Biochemist: The target is a bacterial ParE-like toxin domain-containing protein: MKHLTLPRFWQCYHQLPKEIQALADKNYELLKVDPYHPSLHFKKVGRRKQLQSVRVGDSYRALGVEKSEGIVWFWIGTHGDYDAILAQK

The starting nanobody, numbered sequentially, is: EVQLVESGGGLVKPGGSLRLSCAASGFTFEFYFMAWFRQAPGKEREFVSKIYPDGTAEYADSVKGRFTISRDNAKNSLYLQMNSLRAEDTAVYYCARLKEPFNDTPDIWGQGTLVTVSS

Computed backbone of the complex, before any changes:
């Protein structure tokens, strides 16, 4: 499975605490090797089955969109902001 | 066809400046980390700089403060502004697409452009 990232994902990423950036890096490597690892909680979310989610620590989440090219990650942020995004759809 | 084509190399005196360009085609440029590498005569190819899709940049210690990497995602173009050039900067410079995030391994290379710094 191919993983791609939009410029906006990185804009969000650089605003995270440094320790969360490091955990996101680690979880990305884990996602490539063992996507079903329990710590990732890699799953489809939202009403539209195109959204993908992974956990980054207890309080952070990343969101991607499933495309023909693979998953395009467009956002990373707090669990609260994640809940707000999913509530809109 | 995925292609990277460098331009802008040439002969320049020590202390001078030069701007390299790289035109990308055949892929969705904004999805990728891009990088510059260089290879001096008789040496192995070495990392110079990389740039995130959002424009955040990282540099090798030997070029920090002198070189500036940039990108224009709308024009599918990568750039390297080289200032305060030194003889040791003489090398063939390569544009590269990095294989994946958090990995400095290129999967696509340009043909290279020669930069010569000489009095």
């Amino acid at each position: 499975m191919k993983h791609l990232t939009l410029p906006r994902f990185w804009q969000c990423y650089h605003q995270l605490p440094k320790e969360i950036q490091a955990l996101a890096d680690k979880n990305y490597e884990l996602l490539k090797v063992d996507p079903y690892h329990p710590s990732l909680h890699f799953k489809k979310v939202g009403r539209r089955k195109q959204l993908q989610s992974v956990r980054v620590g207890d309080s952070y989440r990343a969101l991607g969109v499933e495309k023909s090219e693979g998953i395009v990650w467009f956002w990373i942020g707090t669990h609260g902001d994640y809940d707000a995004i999913l509530a809109q759809k | 066809e995925v292609q990277l084509v460098e331009s802008g190399g040439g002969l320049v005196k020590p202390g001078g400046s030069l701007r390299l360009s790289c035109a990308a085609s055949g892929f969705t440029f904004e999805f990728y980390f891009m990088a510059w590498f260089r290879q001096a005569p008789g040496k192995e190819r070495e990392f110079v700089s990389k740039i995130y899709p959002d424009g955040t940049a990282e540099y090798a210690d030997s070029v920090k403060g002198r070189f500036t990497i940039s990108r224009d995602n709308a024009k599918n173009s990568l750039y390297l502004q080289m200032n305060s050039l030194r003889a040791e900067d003489t090398a063939v410079y390569y544009c590269a697409r990095l294989k994946e995030p958090f990995n400095d391994t290129p999967d696509i290379w340009g043909q290279g452009t020669l930069v010569t710094v000489s009095s």

Structural biologist: These structures and binding effects are predictions, so experiments might show something different.

Biochemist: Does Glu30Trp/Pro101Met give the target a stronger predicted partner than the starting template? Binder Glu30, in CDR1, touches target Pro7, while Pro101, in CDR3, rests on target Trp10 and Tyr28.

Structural biologist: No, a weaker one is predicted. The variant has no reliable placement on the target, so contacts cannot tell us why.

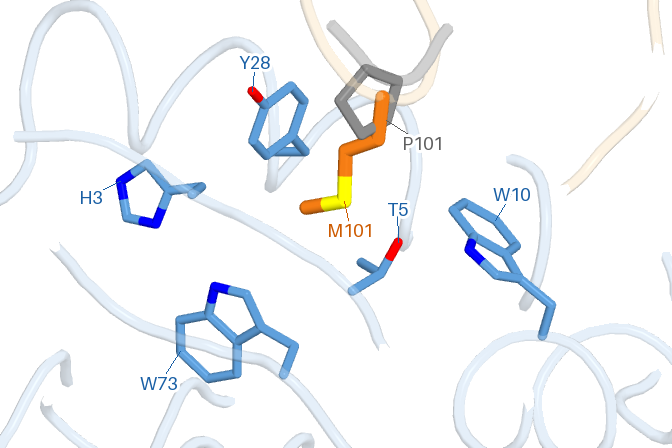
Pro101Met is shown near target His3, Thr5, Trp10 and Tyr28, with the old side chain gray, the new orange and target residues blue. Only one of the repeated predictions is pictured each time, with dashes for its possible hydrogen bonds; only those that persist from model to model count as bonds in the text.

Biochemist: What does Phe31Leu/Glu100Asp do to binding? In CDR1, Phe31 lies against target Leu4, Leu6 and Val72; in CDR3, Glu100 forms a salt bridge with target Lys32.

Structural biologist: It weakens predicted binding and leaves the pose uncertain. Both side chains shrink, so they may fall short of their partners.

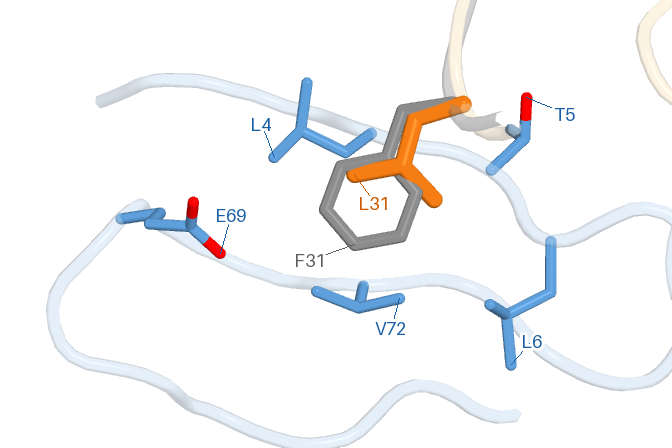
Phe31Leu is overlaid on the template's pose beside target Leu4, Leu6 and Val72.

Biochemist: Is Tyr52Asn/Glu100Asp predicted to bind more weakly than the template, or more strongly? Besides that same glutamate, it replaces a CDR2 ring touching target Trp10 and His14.

Structural biologist: More weakly, the prediction suggests, with no dependable geometry. Both steps containing Asp100 fall behind, but neither isolates it.

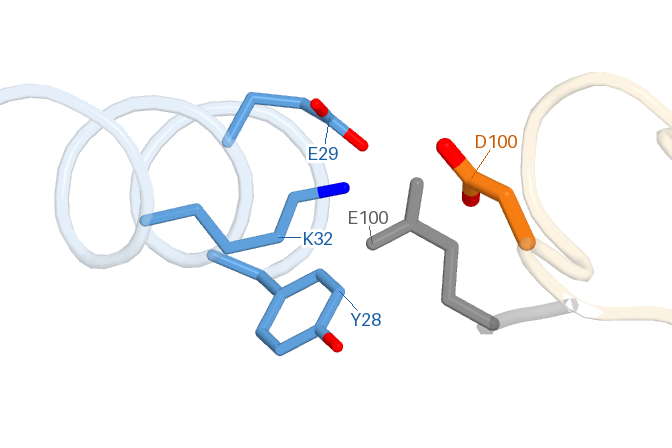
Glu100Asp is overlaid on the template's pose near target Tyr28, Glu29 and Lys32.

Biochemist: Would I regret ordering Asp54Leu/Phe102Arg? CDR2's Asp54 touches target Pro7 and Trp10 and hydrogen-bonds to the Gln11 backbone. CDR3's Phe102 meets target Trp10, Tyr13, Asp25 and Tyr28.

Structural biologist: Probably; computed binding gets worse. No clear pose emerges, but arginine may suit that largely aromatic patch poorly, and leucine's side chain cannot hydrogen-bond.

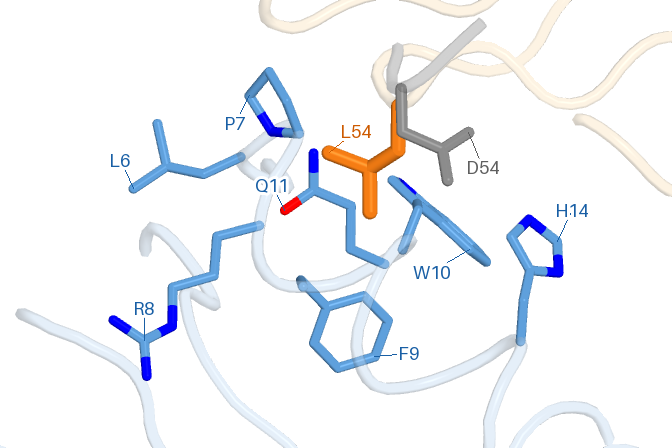
Asp54Leu is overlaid on the template's pose by target Pro7, Trp10 and Gln11.

Biochemist: Does Phe31Tyr/Tyr52Arg gain computed affinity? It changes the rings facing the target's Leu4/Leu6/Val72 patch and Trp10/His14, respectively.

Structural biologist: No, predicted affinity is about unchanged, so the template stays. Tyr31 keeps the patch and adds target Glu69, which also hydrogen-bonds to binder Thr28. Arg52 retains target Trp10 but loses His14, so gains and losses may cancel.

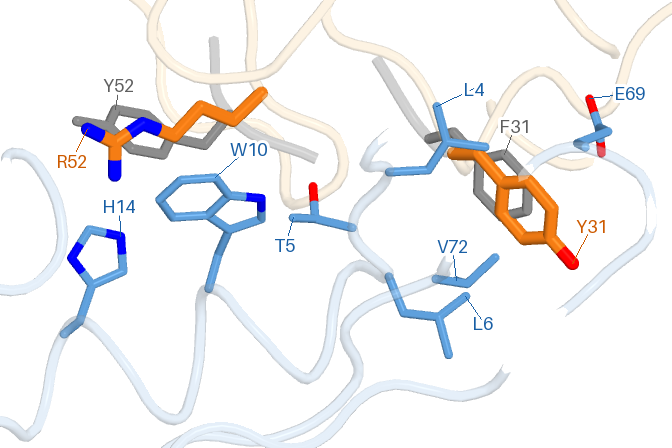
Phe31Tyr/Tyr52Arg is shown with target Leu4, Leu6, Trp10, His14 and Glu69.

Biochemist: How does Tyr32Asn/Phe33Leu stack up against the template? In CDR1, Tyr32 hydrogen-bonds to target Lys2 and touches Leu4, while Phe33 leans on target Trp10.

Structural biologist: Behind it in modelled binding. The placement is unresolved, though losing two rings plausibly costs packing surface.

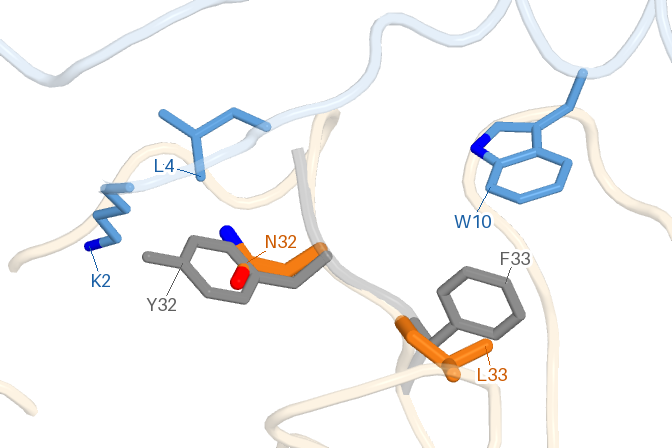
Tyr32Asn/Phe33Leu is overlaid on the template's pose beside target Lys2, Leu4 and Trp10.

Biochemist: Could you check whether Phe31Tyr/Pro101Val is expected to make a stronger partner? Phe31 sits on the target's leucine patch, and Pro101 on its Trp10 and Tyr28.

Structural biologist: Yes, a far stronger one is predicted, and it becomes the template. Val101 keeps proline's partners, adds target His3 and Thr5, and hydrogen-bonds backbone to backbone with His3. Unlike proline, valine has a backbone NH, which may let it pair with that strand. Binder Glu100 trades its salt bridge for a bond to the same His3 backbone. Tyr31 again reaches target Glu69 and may share the credit.

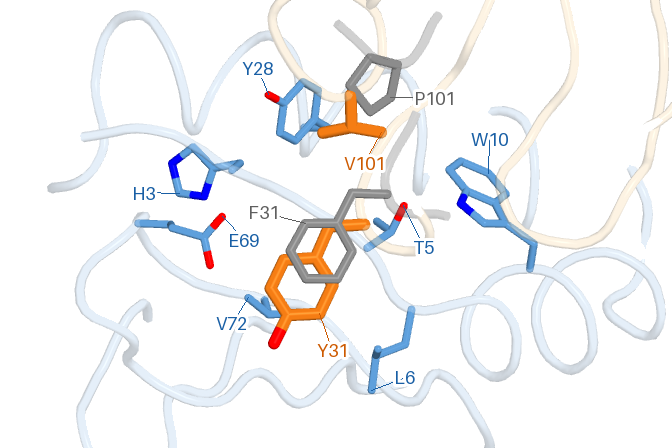
Phe31Tyr/Pro101Val is shown with target His3, Thr5, Trp10, Tyr28 and Glu69.

Biochemist: What does Tyr52Arg/Thr105Asp do to binding? Tyr52 now touches only target Trp10, and CDR3's Thr105 has no lasting contact.

Structural biologist: It strengthens computed binding, and both mutations carry forward. Arg52 still lies on target Trp10, perhaps favored by cation–π attraction, while Asp105 stays unengaged. Binder Tyr31 and Val101 gain backbone hydrogen bonds to target Thr5 and Lys32, respectively. Neither mutation can be credited alone.

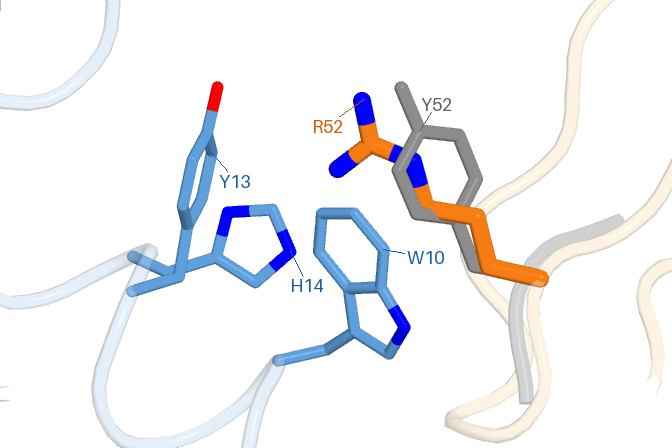
Tyr52Arg is shown beside target Trp10, Tyr13 and His14.

Biochemist: Is Thr56Ile/Val101Pro expected to bind more weakly or more strongly? CDR2's Thr56 hydrogen-bonds to target His14, and Val101 engages target His3, Thr5, Trp10 and Lys32.

Structural biologist: Far more weakly, by prediction. Ile56 loses its contact. Pro101 meets target Trp10 and Tyr28, but both CDR3 bonds to the target's His3 backbone vanish, suggesting that proline disrupts the strand pairing.

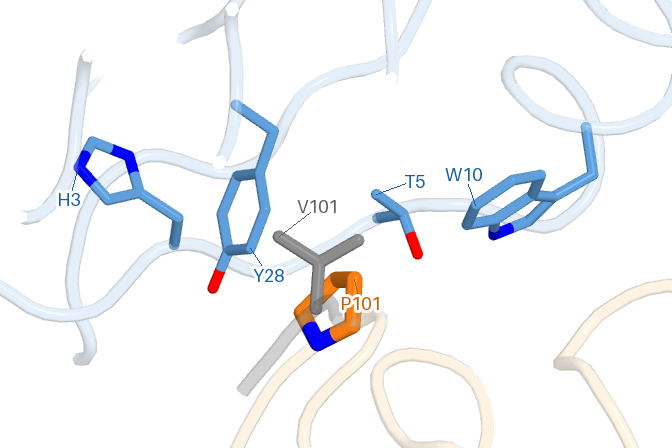
Val101Pro is shown with target His3, Thr5, Trp10 and Tyr28.

Biochemist: Is Tyr32Leu/Arg52Leu an order I'd regret? Tyr32 now touches target Leu4 and hydrogen-bonds to Glu69; Arg52 rests on target Trp10.

Structural biologist: Probably; expected binding gets much worse, and no trustworthy pose remains. Leucines may be poor substitutes for these flat groups with polar edges.

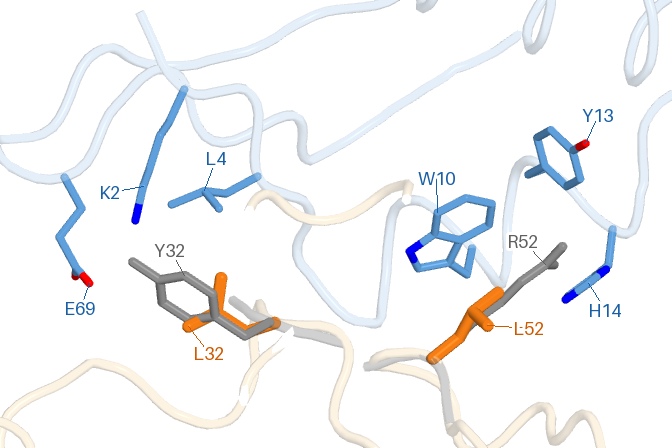
Tyr32Leu/Arg52Leu is overlaid on the template's pose near target Leu4, Trp10 and Glu69.

Biochemist: Is Glu100Tyr/Asn103Asp, in CDR3, a gain in modelled affinity? Glu100 bonds to the target's His3 backbone and touches its Lys32, which Asn103 only grazes.

Structural biologist: No, predicted affinity drops sharply. Tyr100 contacts target Tyr28 and Lys32, and Asp103 forms a salt bridge with that lysine. However, binder Val101 loses its bond to target His3, and binder Glu30 loses its packing. Those losses seem to outweigh the additions.

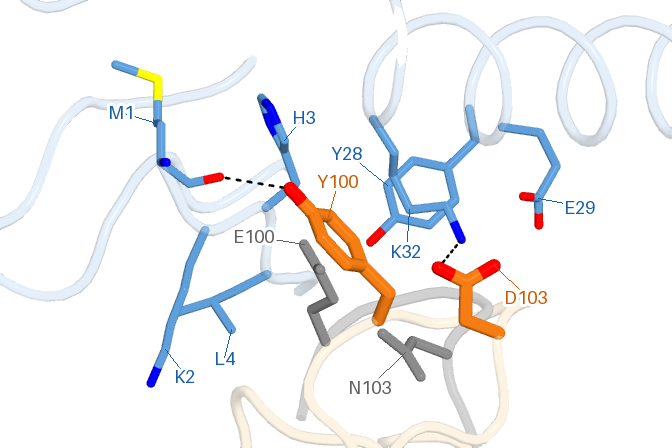
Glu100Tyr/Asn103Asp is shown with target His3, Tyr28 and Lys32.

Biochemist: How does Thr56Tyr/Glu58Lys, in CDR2, compare with the template? Thr56 bonds to target His14, while Glu58 has no stable partner.

Structural biologist: Ahead of it in predicted binding, so this is the new template. Neither new residue steadily touches the target, and binder Tyr31 and Asp54 lose hydrogen bonds to target Thr5 and His14. The contacts don't explain the gain.

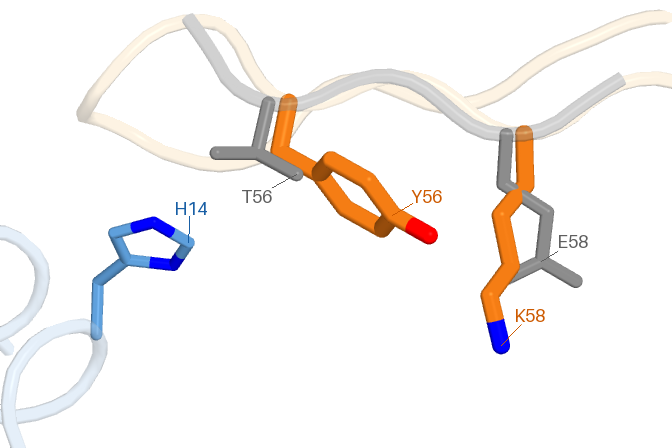
Thr56Tyr/Glu58Lys is shown with target His14.

Biochemist: Does Thr28Phe/Tyr31Met give the target a stronger predicted partner? CDR1's Thr28 hydrogen-bonds to target Glu69, and Tyr31 touches both that glutamate and the leucine patch.

Structural biologist: No, a weaker one, as modelled. Met31 keeps the patch but misses target Glu69, Phe28 merely brushes it, and binder Tyr32 stops bonding to it. That glutamate apparently favors hydroxyl partners.

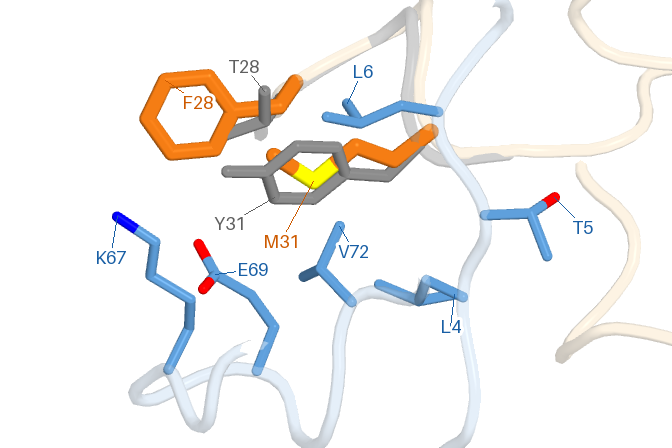
Thr28Phe/Tyr31Met is shown with target Leu4, Leu6, Glu69 and Val72.

Biochemist: What does Glu30Phe/Pro53Leu do to binding? Glu30 lies against target Leu6 and Pro7, and CDR2's Pro53 against target Pro7 and Trp10.

Structural biologist: It greatly weakens predicted binding. The variant cannot be placed reliably, so crowding around target Pro7 by the bulkier residues is only a guess.

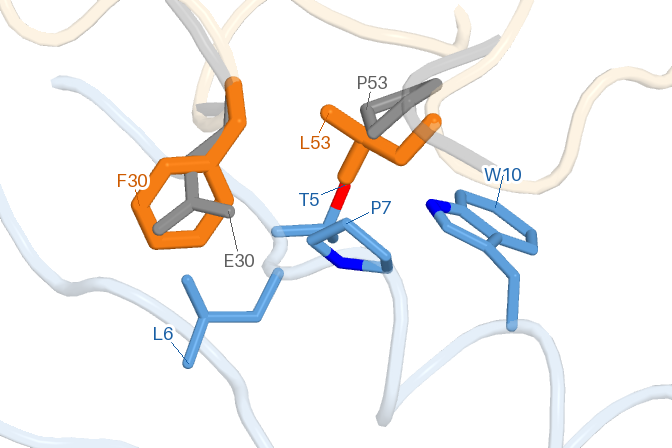
Glu30Phe/Pro53Leu is overlaid on the template's pose by target Leu6, Pro7 and Trp10.

Biochemist: Would Val101Pro/Asn103Asp be weaker or stronger, as modelled? Val101 pairs with target His3 and touches Thr5 and Trp10; Asn103 skims target Lys32.

Structural biologist: Weaker, the prediction says. Pro101 touches only target Tyr28, Asp103 finds no steady partner, and both bonds to the target's His3 backbone disappear again. Proline's missing NH is a likely contributor.

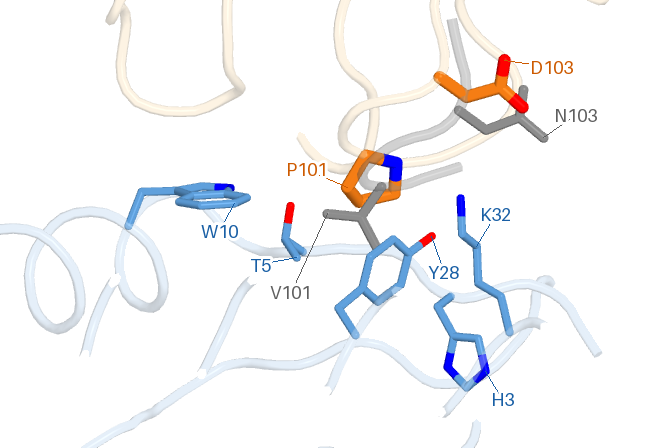
Val101Pro/Asn103Asp is shown with target His3, Thr5, Trp10, Tyr28 and Lys32.

Biochemist: Would I regret Phe27Met/Val101Ala? It changes that same valine and a CDR1 ring in marginal contact with target Glu69.

Structural biologist: Probably; modelled binding worsens. Met27 makes no lasting contact. Ala101 keeps the backbone bond to target His3 and meets Tyr28, but stops packing against His3, Thr5 and Trp10. Valine's branched side chain therefore seems to matter too, although Met27 may contribute.

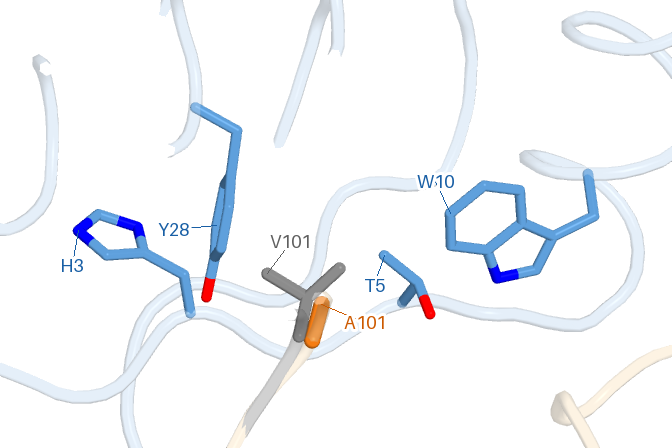
Val101Ala is shown with target His3, Thr5, Trp10 and Tyr28.

Biochemist: Does Arg52Pro/Arg97Thr gain predicted affinity? Arg52 lies on target Trp10, and CDR3's Arg97 sits near the like-charged target Lys2.

Structural biologist: No, computed affinity falls steeply, with no credible pose. Any relief of repulsion may be outweighed by lost packing or distorted loops.

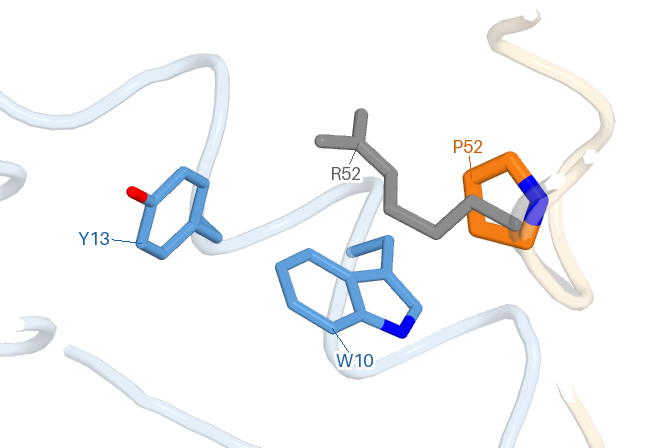
Arg52Pro is shown beside target Trp10 and Tyr13.

Biochemist: Which design is best overall?

Structural biologist: The template carrying Phe31Tyr/Tyr52Arg/Thr56Tyr/Glu58Lys/Pro101Val/Thr105Asp. It is predicted to bind far better than the start, with a confidently modelled interface.

Its sequence is: EVQLVESGGGLVKPGGSLRLSCAASGFTFEYYFMAWFRQAPGKEREFVSKIRPDGYAKYADSVKGRFTISRDNAKNSLYLQMNSLRAEDTAVYYCARLKEVFNDDPDIWGQGTLVTVSS

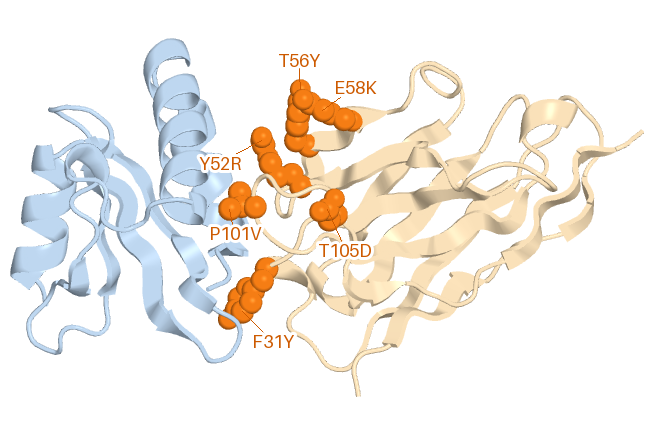
The final complex shows the target in pale blue and the binder in pale orange, with side chains that differ from the start as orange spheres.

Biochemist: What does this target want from a binder?

Structural biologist: Mutations come in pairs here, so individual preferences are inferences. In CDR3, the predictions favor Glu100 and Val101 bonding to the target's His3 backbone, with valine also covering its Thr5 and Trp10. In CDR1, they favor aromatic Tyr31 on target Leu4, Leu6 and Val72, and hydroxyl-bearing Thr28 and Tyr32 beside target Glu69. Around target Trp10, they favor the binder's Phe33 and Phe102 rings, compact Pro53 and Asp54, and arginine or tyrosine at 52.

They argue against proline at binder positions 52 and 101, alanine at 101, bulky replacements at 30 and 53, stripping CDR1's rings, and adding side-chain contacts at the expense of backbone pairing with target His3.